The target is a DUF982 domain-containing protein from Rhizobium.

Target sequence: MSALAWEAPVSVIVSSGKQKAVKGPAEAVGCLEREWPIADGVFLREAKKVCSAALEHECTASEARDAFEMASLEALLARR

Starting nanobody (VHH), numbered sequentially along the chain: QVQLQESGGGLVQPGGSLRLSCAASGFTSSPYRMSWVRQAPGEGREWVSSISWSGTTTYYADSVKGRFTIARDNVKNTLYLLMDSLKSDDTAVYYCARFTSGPTPTFSWGQGTQVTVSS

Co-folded model of the target and the binder:
Amino acid sequence: MSALAWEAPVSVIVSSGKQKAVKGPAEAVGCLEREWPIADGVFLREAKKVCSAALEHECTASEARDAFEMASLEALLARR
Amino acid sequence: QVQLQESGGGLVQPGGSLRLSCAASGFTSSPYRMSWVRQAPGEGREWVSSISWSGTTTYYADSVKGRFTIARDNVKNTLYLLMDSLKSDDTAVYYCARFTSGPTPTFSWGQGTQVTVSS
């Protein structure tokens, strides 16, 4: 059990159109870097930064979850 | 299932203030993020502000930072947007939106309330 795993996953729609349940900052960085549905965004950049920082214990898993959720919101708004 | 109703819009002069409210009804079993999104005539939707479920983390678009304040009351299921120092560029229909990331990431939208800033 990872100390960085989120209590509840964040479900996102990735660039292929498939839904993924992301369970923590490590999976989040993978999605943000390789599978993200938009090429750029303020919250995309912030989520990469904060999720990477959480992996280095420079912020909490909860802070990373919140940043990732905002990136998901940003991507969803842009696709419409 | 979830119903959102905005209120508090109106006509104000530049420099004026308004407080928008959004009453949420219907049940959800999981935490959710609330947002304000606005749409000016002939424009796309512009995200304005978001607040976490706990109310402790807030986000603002640069265009409104320092002038708008988002707040929520989870006991009353009500979202607020306090708007100060209003400018003509703030004229839009303001929508309350509920964002959840699971089981499918979705927005649920209210009906909107008109804010018009004109001298």

Every structure and binding effect described here is predicted by computation, not measured.

The first variant changes the binder's Tyr59 to Leu in CDR2 and Phe107 to Tyr in CDR3. Tyr59 lies against the target's Phe43, Asp66 and Met70 and hydrogen-bonds to Asp66, while Phe107 rests on the target's Leu73, Leu76 and Leu77. Predicted affinity falls sharply, and the starting design remains the incumbent. No reliable bound structure emerges. Leucine cannot make the hydrogen bond, and tyrosine would bring a hydroxyl to a hydrophobic patch, so either replacement could be responsible.

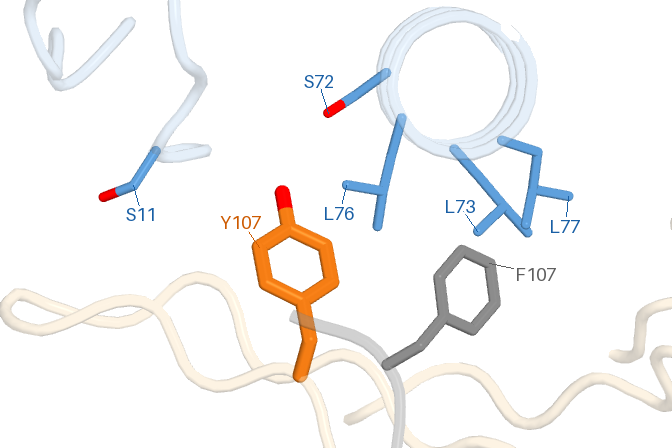
Phe107 to Tyr beside target Leu73, Leu76 and Leu77, with the old side chain gray, the new one orange and target residues blue. These views use one predicted model apiece and draw its polar contacts as dashes; the description keeps to bonds found in a majority of the models.

Next, Arg33 to Lys in CDR1 is paired with Thr57 to Ala in CDR2. Arg33 forms salt bridges with the target's Asp66 and Glu69 and leans on its Met70; Thr57 only grazes Asp66. The pair is computed to be strongly unfavorable, and its placement is uncertain. Lysine keeps the charge but may not span two carboxylates as arginine's broad guanidinium group can, though its effect is not isolated here.

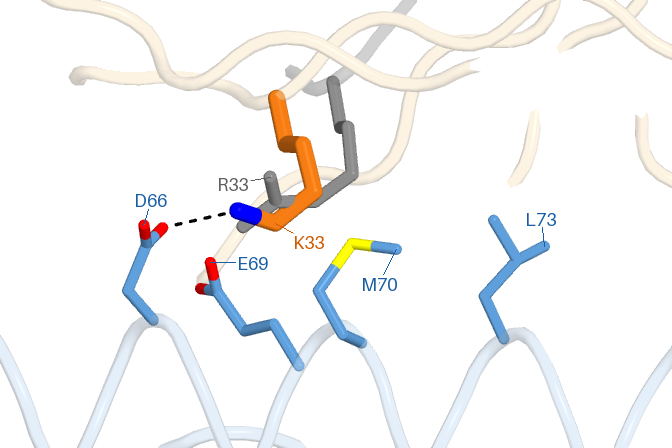
Arg33 to Lys, with target Asp66, Glu69 and Met70.

Arg33 to His comes with Pro105 to Ala, altering both the salt-bridging residue and a CDR3 proline that sits on the target's strand at Ser11, Val12 and Ile13. Predicted affinity falls. His33 touches target Asp66, Glu69 and Met70 without salt bridges, and Ala105 merely brushes target Gln19. The binder's Tyr59 and Thr104 also lose hydrogen bonds, suggesting a looser fit on both helix and strand.

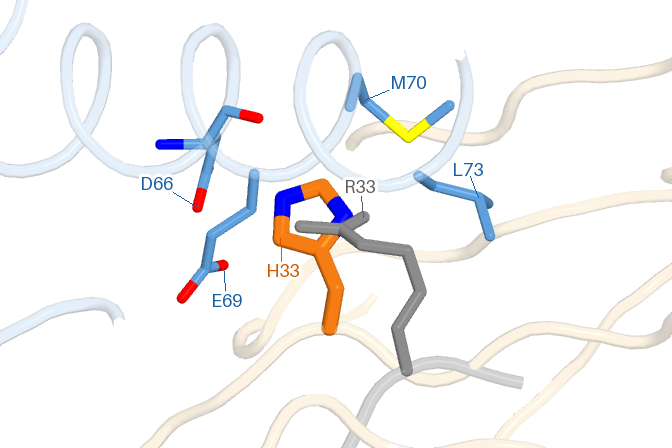
Arg33 to His among target Asp66, Glu69 and Met70.

In CDR3, Ser101 to Asp replaces a residue that touches the target's Val10, pairs backbone to backbone with its Ser11 and hydrogen-bonds to its Glu69. The replacement is computed to be highly unfavorable. No dependable pose is found, but repulsion between the new carboxylate and Glu69 is a likely cause.

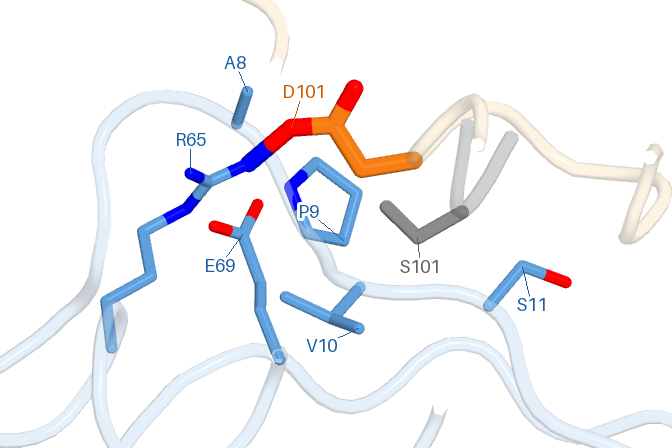
Ser101 to Asp near target Val10, Ser11 and Glu69.

Thr106 to Ile changes a CDR3 residue that has only a glancing contact with the target's Leu76. Predicted affinity falls, and the binder cannot be placed with confidence. So slight an original contact does not explain the loss.

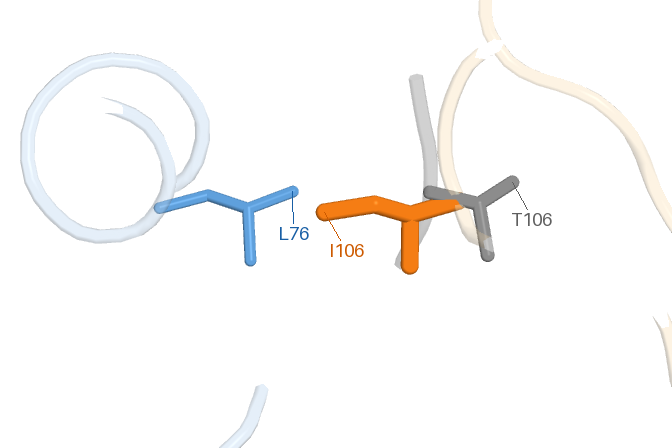
Thr106 to Ile near target Leu76, overlaid on the incumbent's pose.

Phe99 to Leu removes a CDR3 ring that lies across the target's helix at Glu69, Ser72, Leu73 and Leu76. This is computed to be unfavorable. There is no trustworthy structure to inspect, but leucine, although hydrophobic, probably covers less of that surface than the flat ring does.

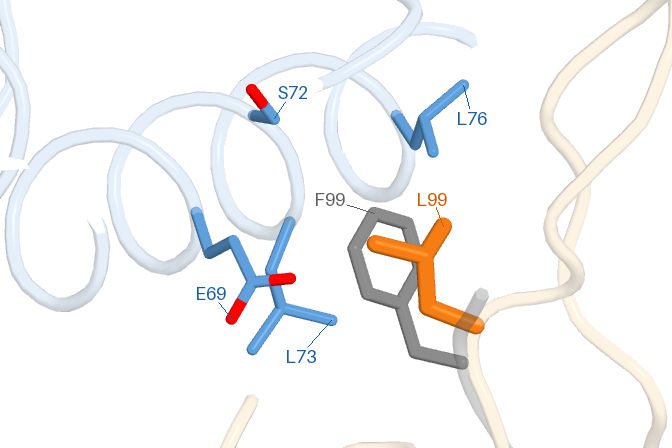
Phe99 to Leu with target Glu69, Ser72, Leu73 and Leu76.

Ser50 to Leu enlarges a small CDR2 residue that sits against the target's Met70. The result is a fall in predicted affinity, with the binding mode unresolved. Leucine is normally a good partner for methionine, so the trouble may be a lack of room: the binder's Arg33, Trp47 and Tyr59 also gather around Met70.

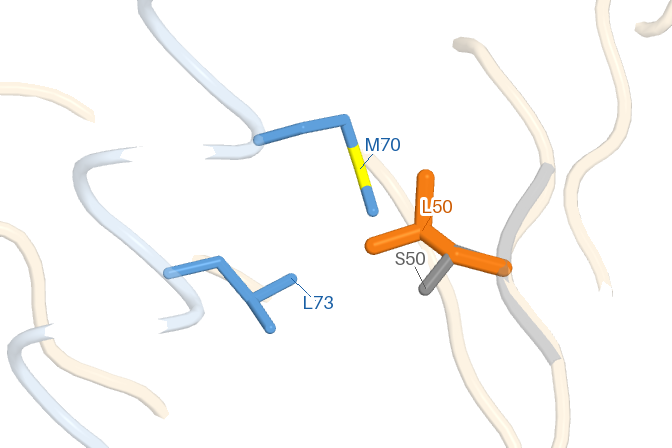
Ser50 to Leu by target Met70 and Leu73, overlaid on the incumbent's pose.

Arg33 to Lys returns, now with Ser50 to Asn. Both original residues touch the target's Met70, and the arginine also bridges its Asp66 and Glu69. Predicted affinity falls steeply, and no convincing complex forms in the model. Two large losses now share Lys33, which hints that positive charge alone is insufficient, although each includes a second replacement.

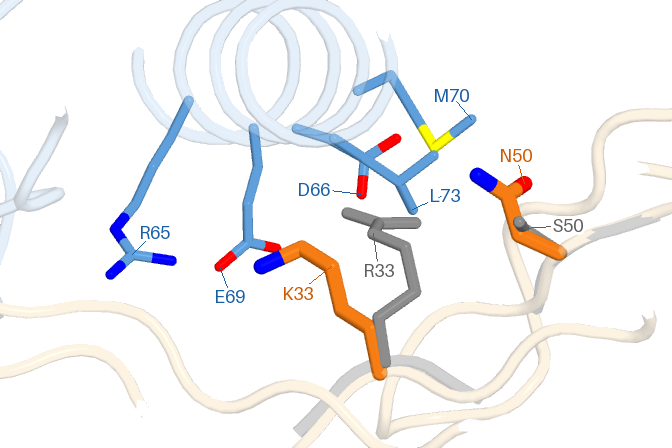
Arg33 to Lys and Ser50 to Asn, overlaid on the incumbent's pose, with target Asp66, Glu69 and Met70.

Thr104 to Tyr puts a ring where a CDR3 threonine hydrogen-bonds to the target's Gln19. Predicted affinity is essentially unchanged, and the replacement is not kept. Tyr104 lies against target Ile13 and Gln19 without the hydrogen bond, so the added packing may roughly repay the lost polar contact.

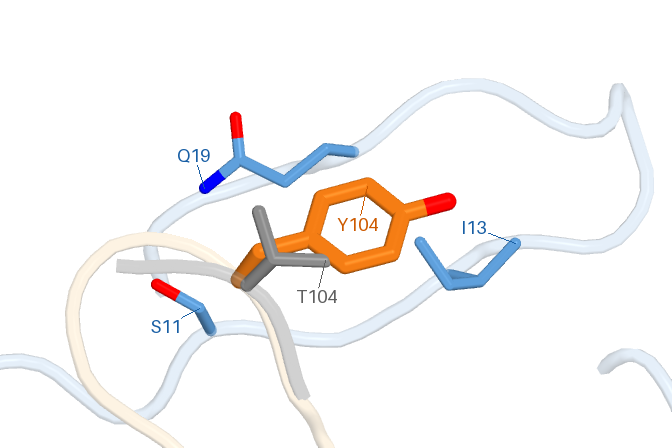
Thr104 to Tyr beside target Ile13 and Gln19.

Pro105 to Ala now appears alone, at the contact with the target's Ser11, Val12 and Ile13. It is computed to be very unfavorable and yields no reliable pose. Proline probably supplies both a packing surface and a backbone restraint that shapes CDR3. The contacts do not explain why the loss was milder alongside Arg33 to His.

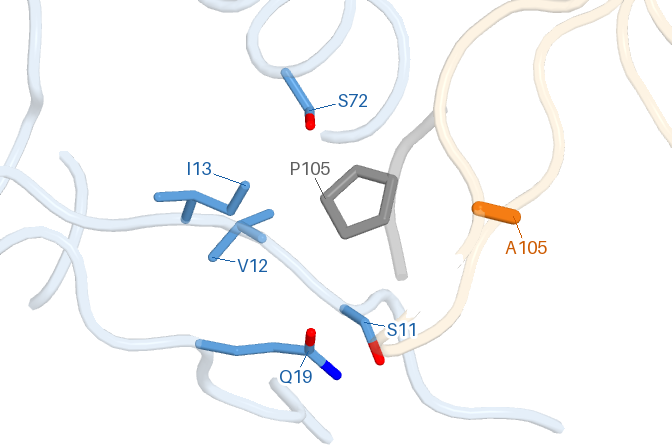
Pro105 to Ala by target Ser11, Val12 and Ile13, overlaid on the incumbent's pose.

Phe107 to Ile exchanges the ring resting on the target's Leu73, Leu76 and Leu77 for a branched aliphatic side chain. Predicted affinity rises sharply, and this variant becomes the incumbent. Ile107 touches the same three leucines, so the gain presumably comes from shape, with the smaller side chain nesting among them more comfortably. A residue can have suitable partners and still leave room for a better fit.

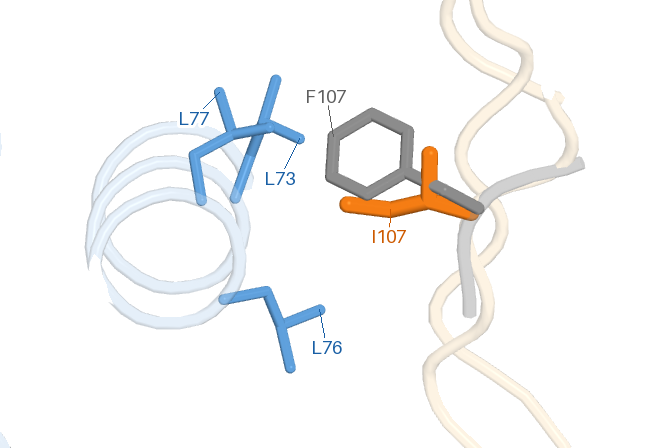
Phe107 to Ile against target Leu73, Leu76 and Leu77.

With Ile107 carried forward, Ser50 to Asp is combined with Tyr59 to Thr. Both old residues contact the target's Met70, and the tyrosine also engages its Phe43 and Asp66. The combination is computed to be strongly unfavorable. Asp50 still meets Met70, but Thr59 hardly reaches Phe43 or Met70 and loses Asp66. The missing ring and a new negative charge near an acidic helix are both plausible costs.

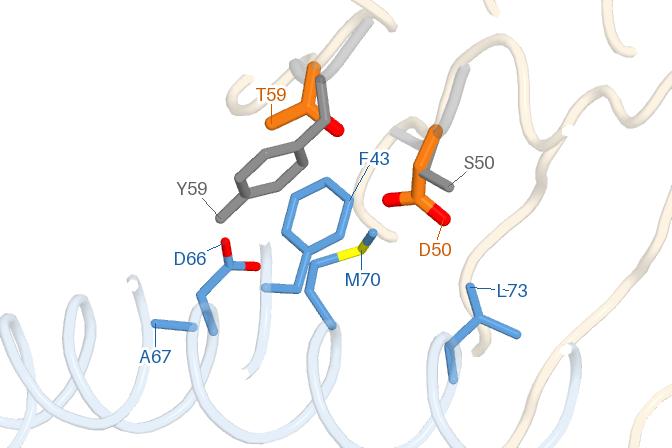
Tyr59 to Thr and Ser50 to Asp, with target Phe43, Asp66 and Met70.

Another variant joins Arg33 to Leu with Pro105 to Ala. In the incumbent, the arginine bridges target Asp66 and Glu69, and the proline touches target Ser11, Val12, Ile13 and Gln19. Predicted affinity falls. Leu33 rests on target Glu69 and Met70, Ala105 keeps only Ser11, and the binder's Tyr59 lets go of Asp66. New packing by the binder's Pro31 and Phe99 apparently cannot make up the difference.

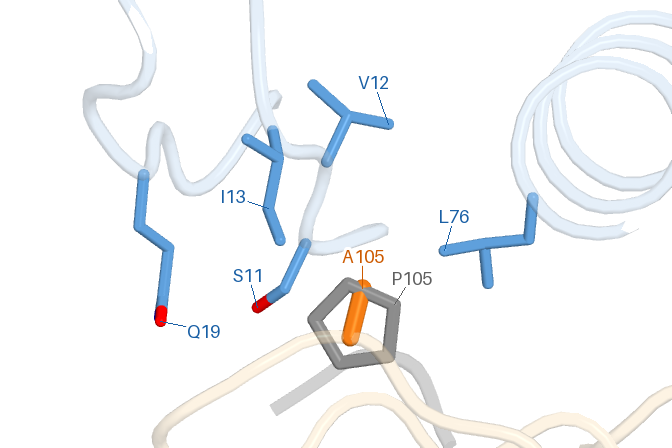
Pro105 to Ala with target Ser11, Val12, Ile13 and Gln19.

Phe99 to Ile replaces the ring that now contacts the target's Glu69, Leu73 and Leu76. A large fall in predicted affinity follows. Ile99 keeps both leucines but misses Glu69, and the binder's Ser101 slips off target Val10. Together with the leucine variant, this suggests that position 99 needs a ring's breadth, even though the identical exchange is computed to be favorable at 107.

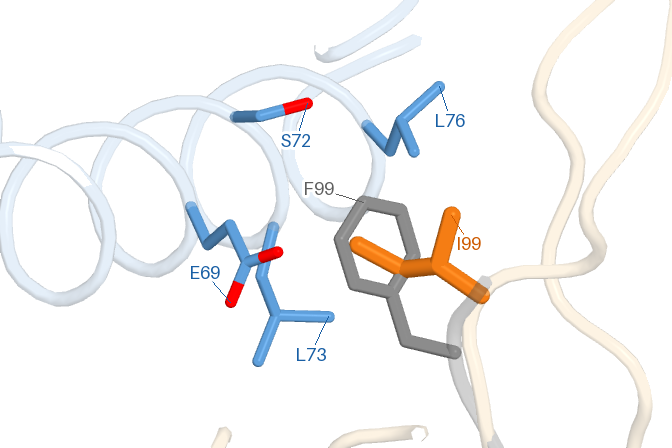
Phe99 to Ile alongside target Glu69, Leu73 and Leu76.

Tyr59 to Ile and Pro105 to Ser alter two separate contacts, the tyrosine's with target Phe43, Asp66 and Met70, and the proline's with the target's strands. Together they are computed to be highly unfavorable. Ile59 retains Phe43 and Met70 but not Asp66, while Ser105 trades packing for a hydrogen bond to the backbone of target Ser11. The binder's Trp47 loses target Leu77, and its Thr104 loses the bond to target Gln19. One new hydrogen bond seems a poor return for these losses.

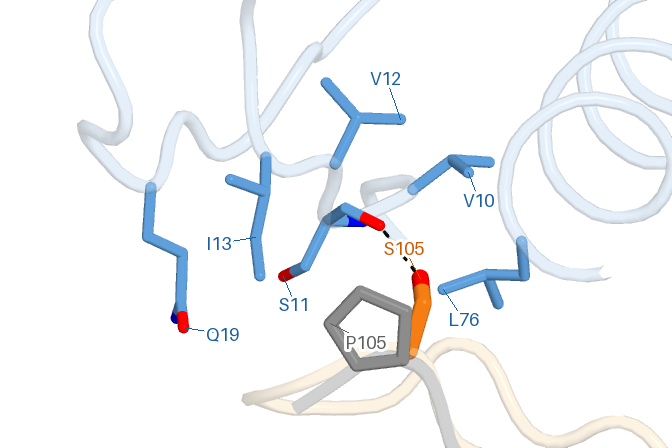
Pro105 to Ser near target Ser11, Val12 and Ile13.

Arg33 to Gln puts a neutral polar group in place of the charge that pairs with the target's Asp66 and Glu69. Predicted affinity falls. Gln33 only skims target Glu69, Met70 and Leu73, and Asp66 hydrogen-bonds to the binder's Thr57 instead of Tyr59. The arginine may therefore do two jobs, forming salt bridges and holding Asp66 where Tyr59 can reach it.

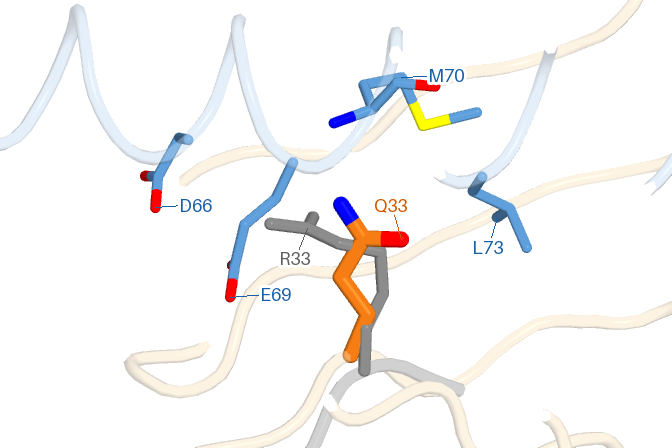
Arg33 to Gln facing target Asp66, Glu69 and Met70.

Arg33 to Ala trims the same salt-bridging side chain to a methyl group. This is computed to be strongly unfavorable. Ala33 contacts only target Glu69, and target Asp66 again switches from the binder's Tyr59 to Thr57. The loss exceeds that with glutamine, perhaps because alanine leaves a gap over target Met70 as well as removing the charge.

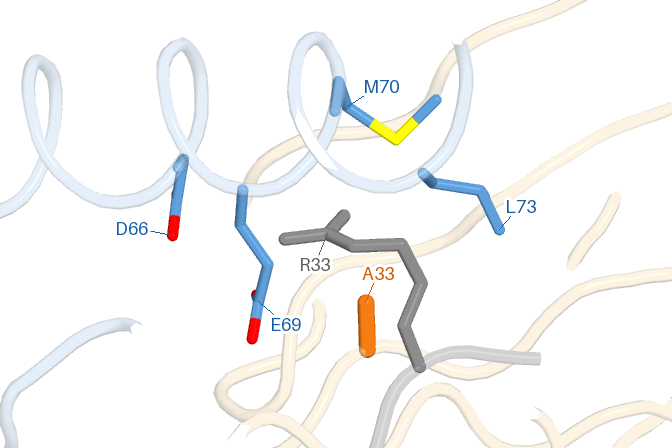
Arg33 to Ala with target Asp66, Glu69 and Met70.

Thr57 to Arg in CDR2 is paired with Pro103 to Gly in CDR3. In the incumbent, Thr57 lies against the target's Asp66, and the Pro103 backbone hydrogen-bonds to the target's Ser11 and Gln19. Predicted affinity rises, and both replacements pass into the new incumbent. Arg57 touches Asp66 without a modelled salt bridge, while Gly103 only brushes Ser11 and Gln19. Added positive charge near the acidic helix might help, as might a freer loop, but the contacts do not settle it and neither replacement can be credited alone.

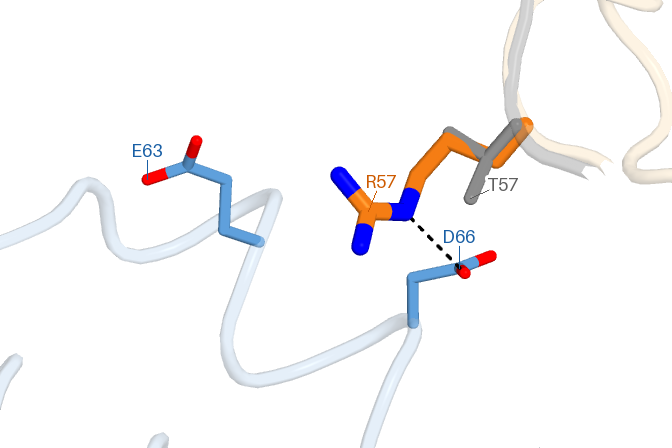
Thr57 to Arg near target Glu63 and Asp66.

On that background, Ser52 to Thr in CDR2 and Ser101 to Thr in CDR3 each add a methyl group. Ser52 grazes the target's Asp66, and Ser101 hydrogen-bonds to the target's Glu69 and Ser11 backbone. Predicted affinity falls steeply. Thr52 remains marginal, and Thr101 keeps its bonds while gaining another to Ser11 and a contact with target Val10. The binder's Tyr59, however, loses its hold on Asp66. Crowding at either site may shift the binder, though the local contacts do not account for so large a loss.

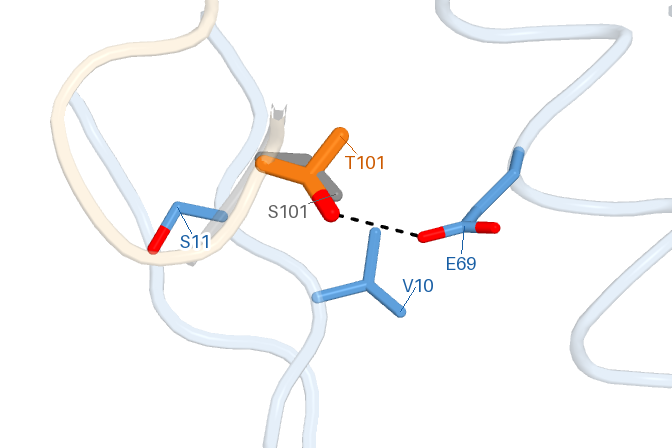
Ser101 to Thr beside target Val10, Ser11 and Glu69.

The best design overall carries Thr57 to Arg, Pro103 to Gly and Phe107 to Ile. Its predicted affinity is far above that of the start, and its interface is modelled with confidence.

Final sequence: QVQLQESGGGLVQPGGSLRLSCAASGFTSSPYRMSWVRQAPGEGREWVSSISWSGTRTYYADSVKGRFTIARDNVKNTLYLLMDSLKSDDTAVYYCARFTSGGTPTISWGQGTQVTVSS

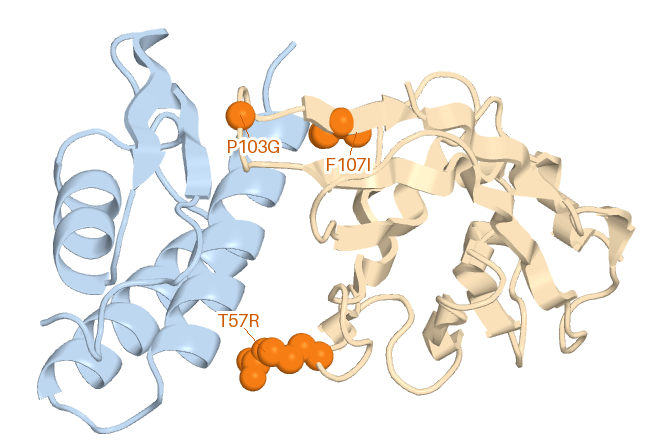
The final complex, with the target pale blue, the binder pale orange and side chains that differ from the start as orange spheres.

The predictions favor a binder that meets three neighboring surfaces of this target. On the hydrophobic patch of target Leu73, Leu76 and Leu77, they favor isoleucine over phenylalanine at binder position 107, but phenylalanine over leucine or isoleucine at 99. The binder's framework completes this contact: Trp47 and Trp109 lie against Leu77, and Arg45 hydrogen-bonds to its backbone.

Around target Asp66, Glu69 and Met70, they favor arginine at 33 to bridge both acids, tyrosine at 59 to combine packing with a hydrogen bond, and a small serine at 50. Along the target's strand from Val10 to Ile13, they favor serine at 101, with its backbone paired to target Ser11, and proline at 105. There is more freedom nearby, where 104 accepts tyrosine and the binder's Arg57 and Gly103 are computed to be favorable as a pair.

The predictions argue against replacing the binder's Arg33, even with lysine, removing the rings at 59, 99 or 105, enlarging the serines at 50 or 101, putting isoleucine at 106, or bringing negative charge close to the target's acidic helix.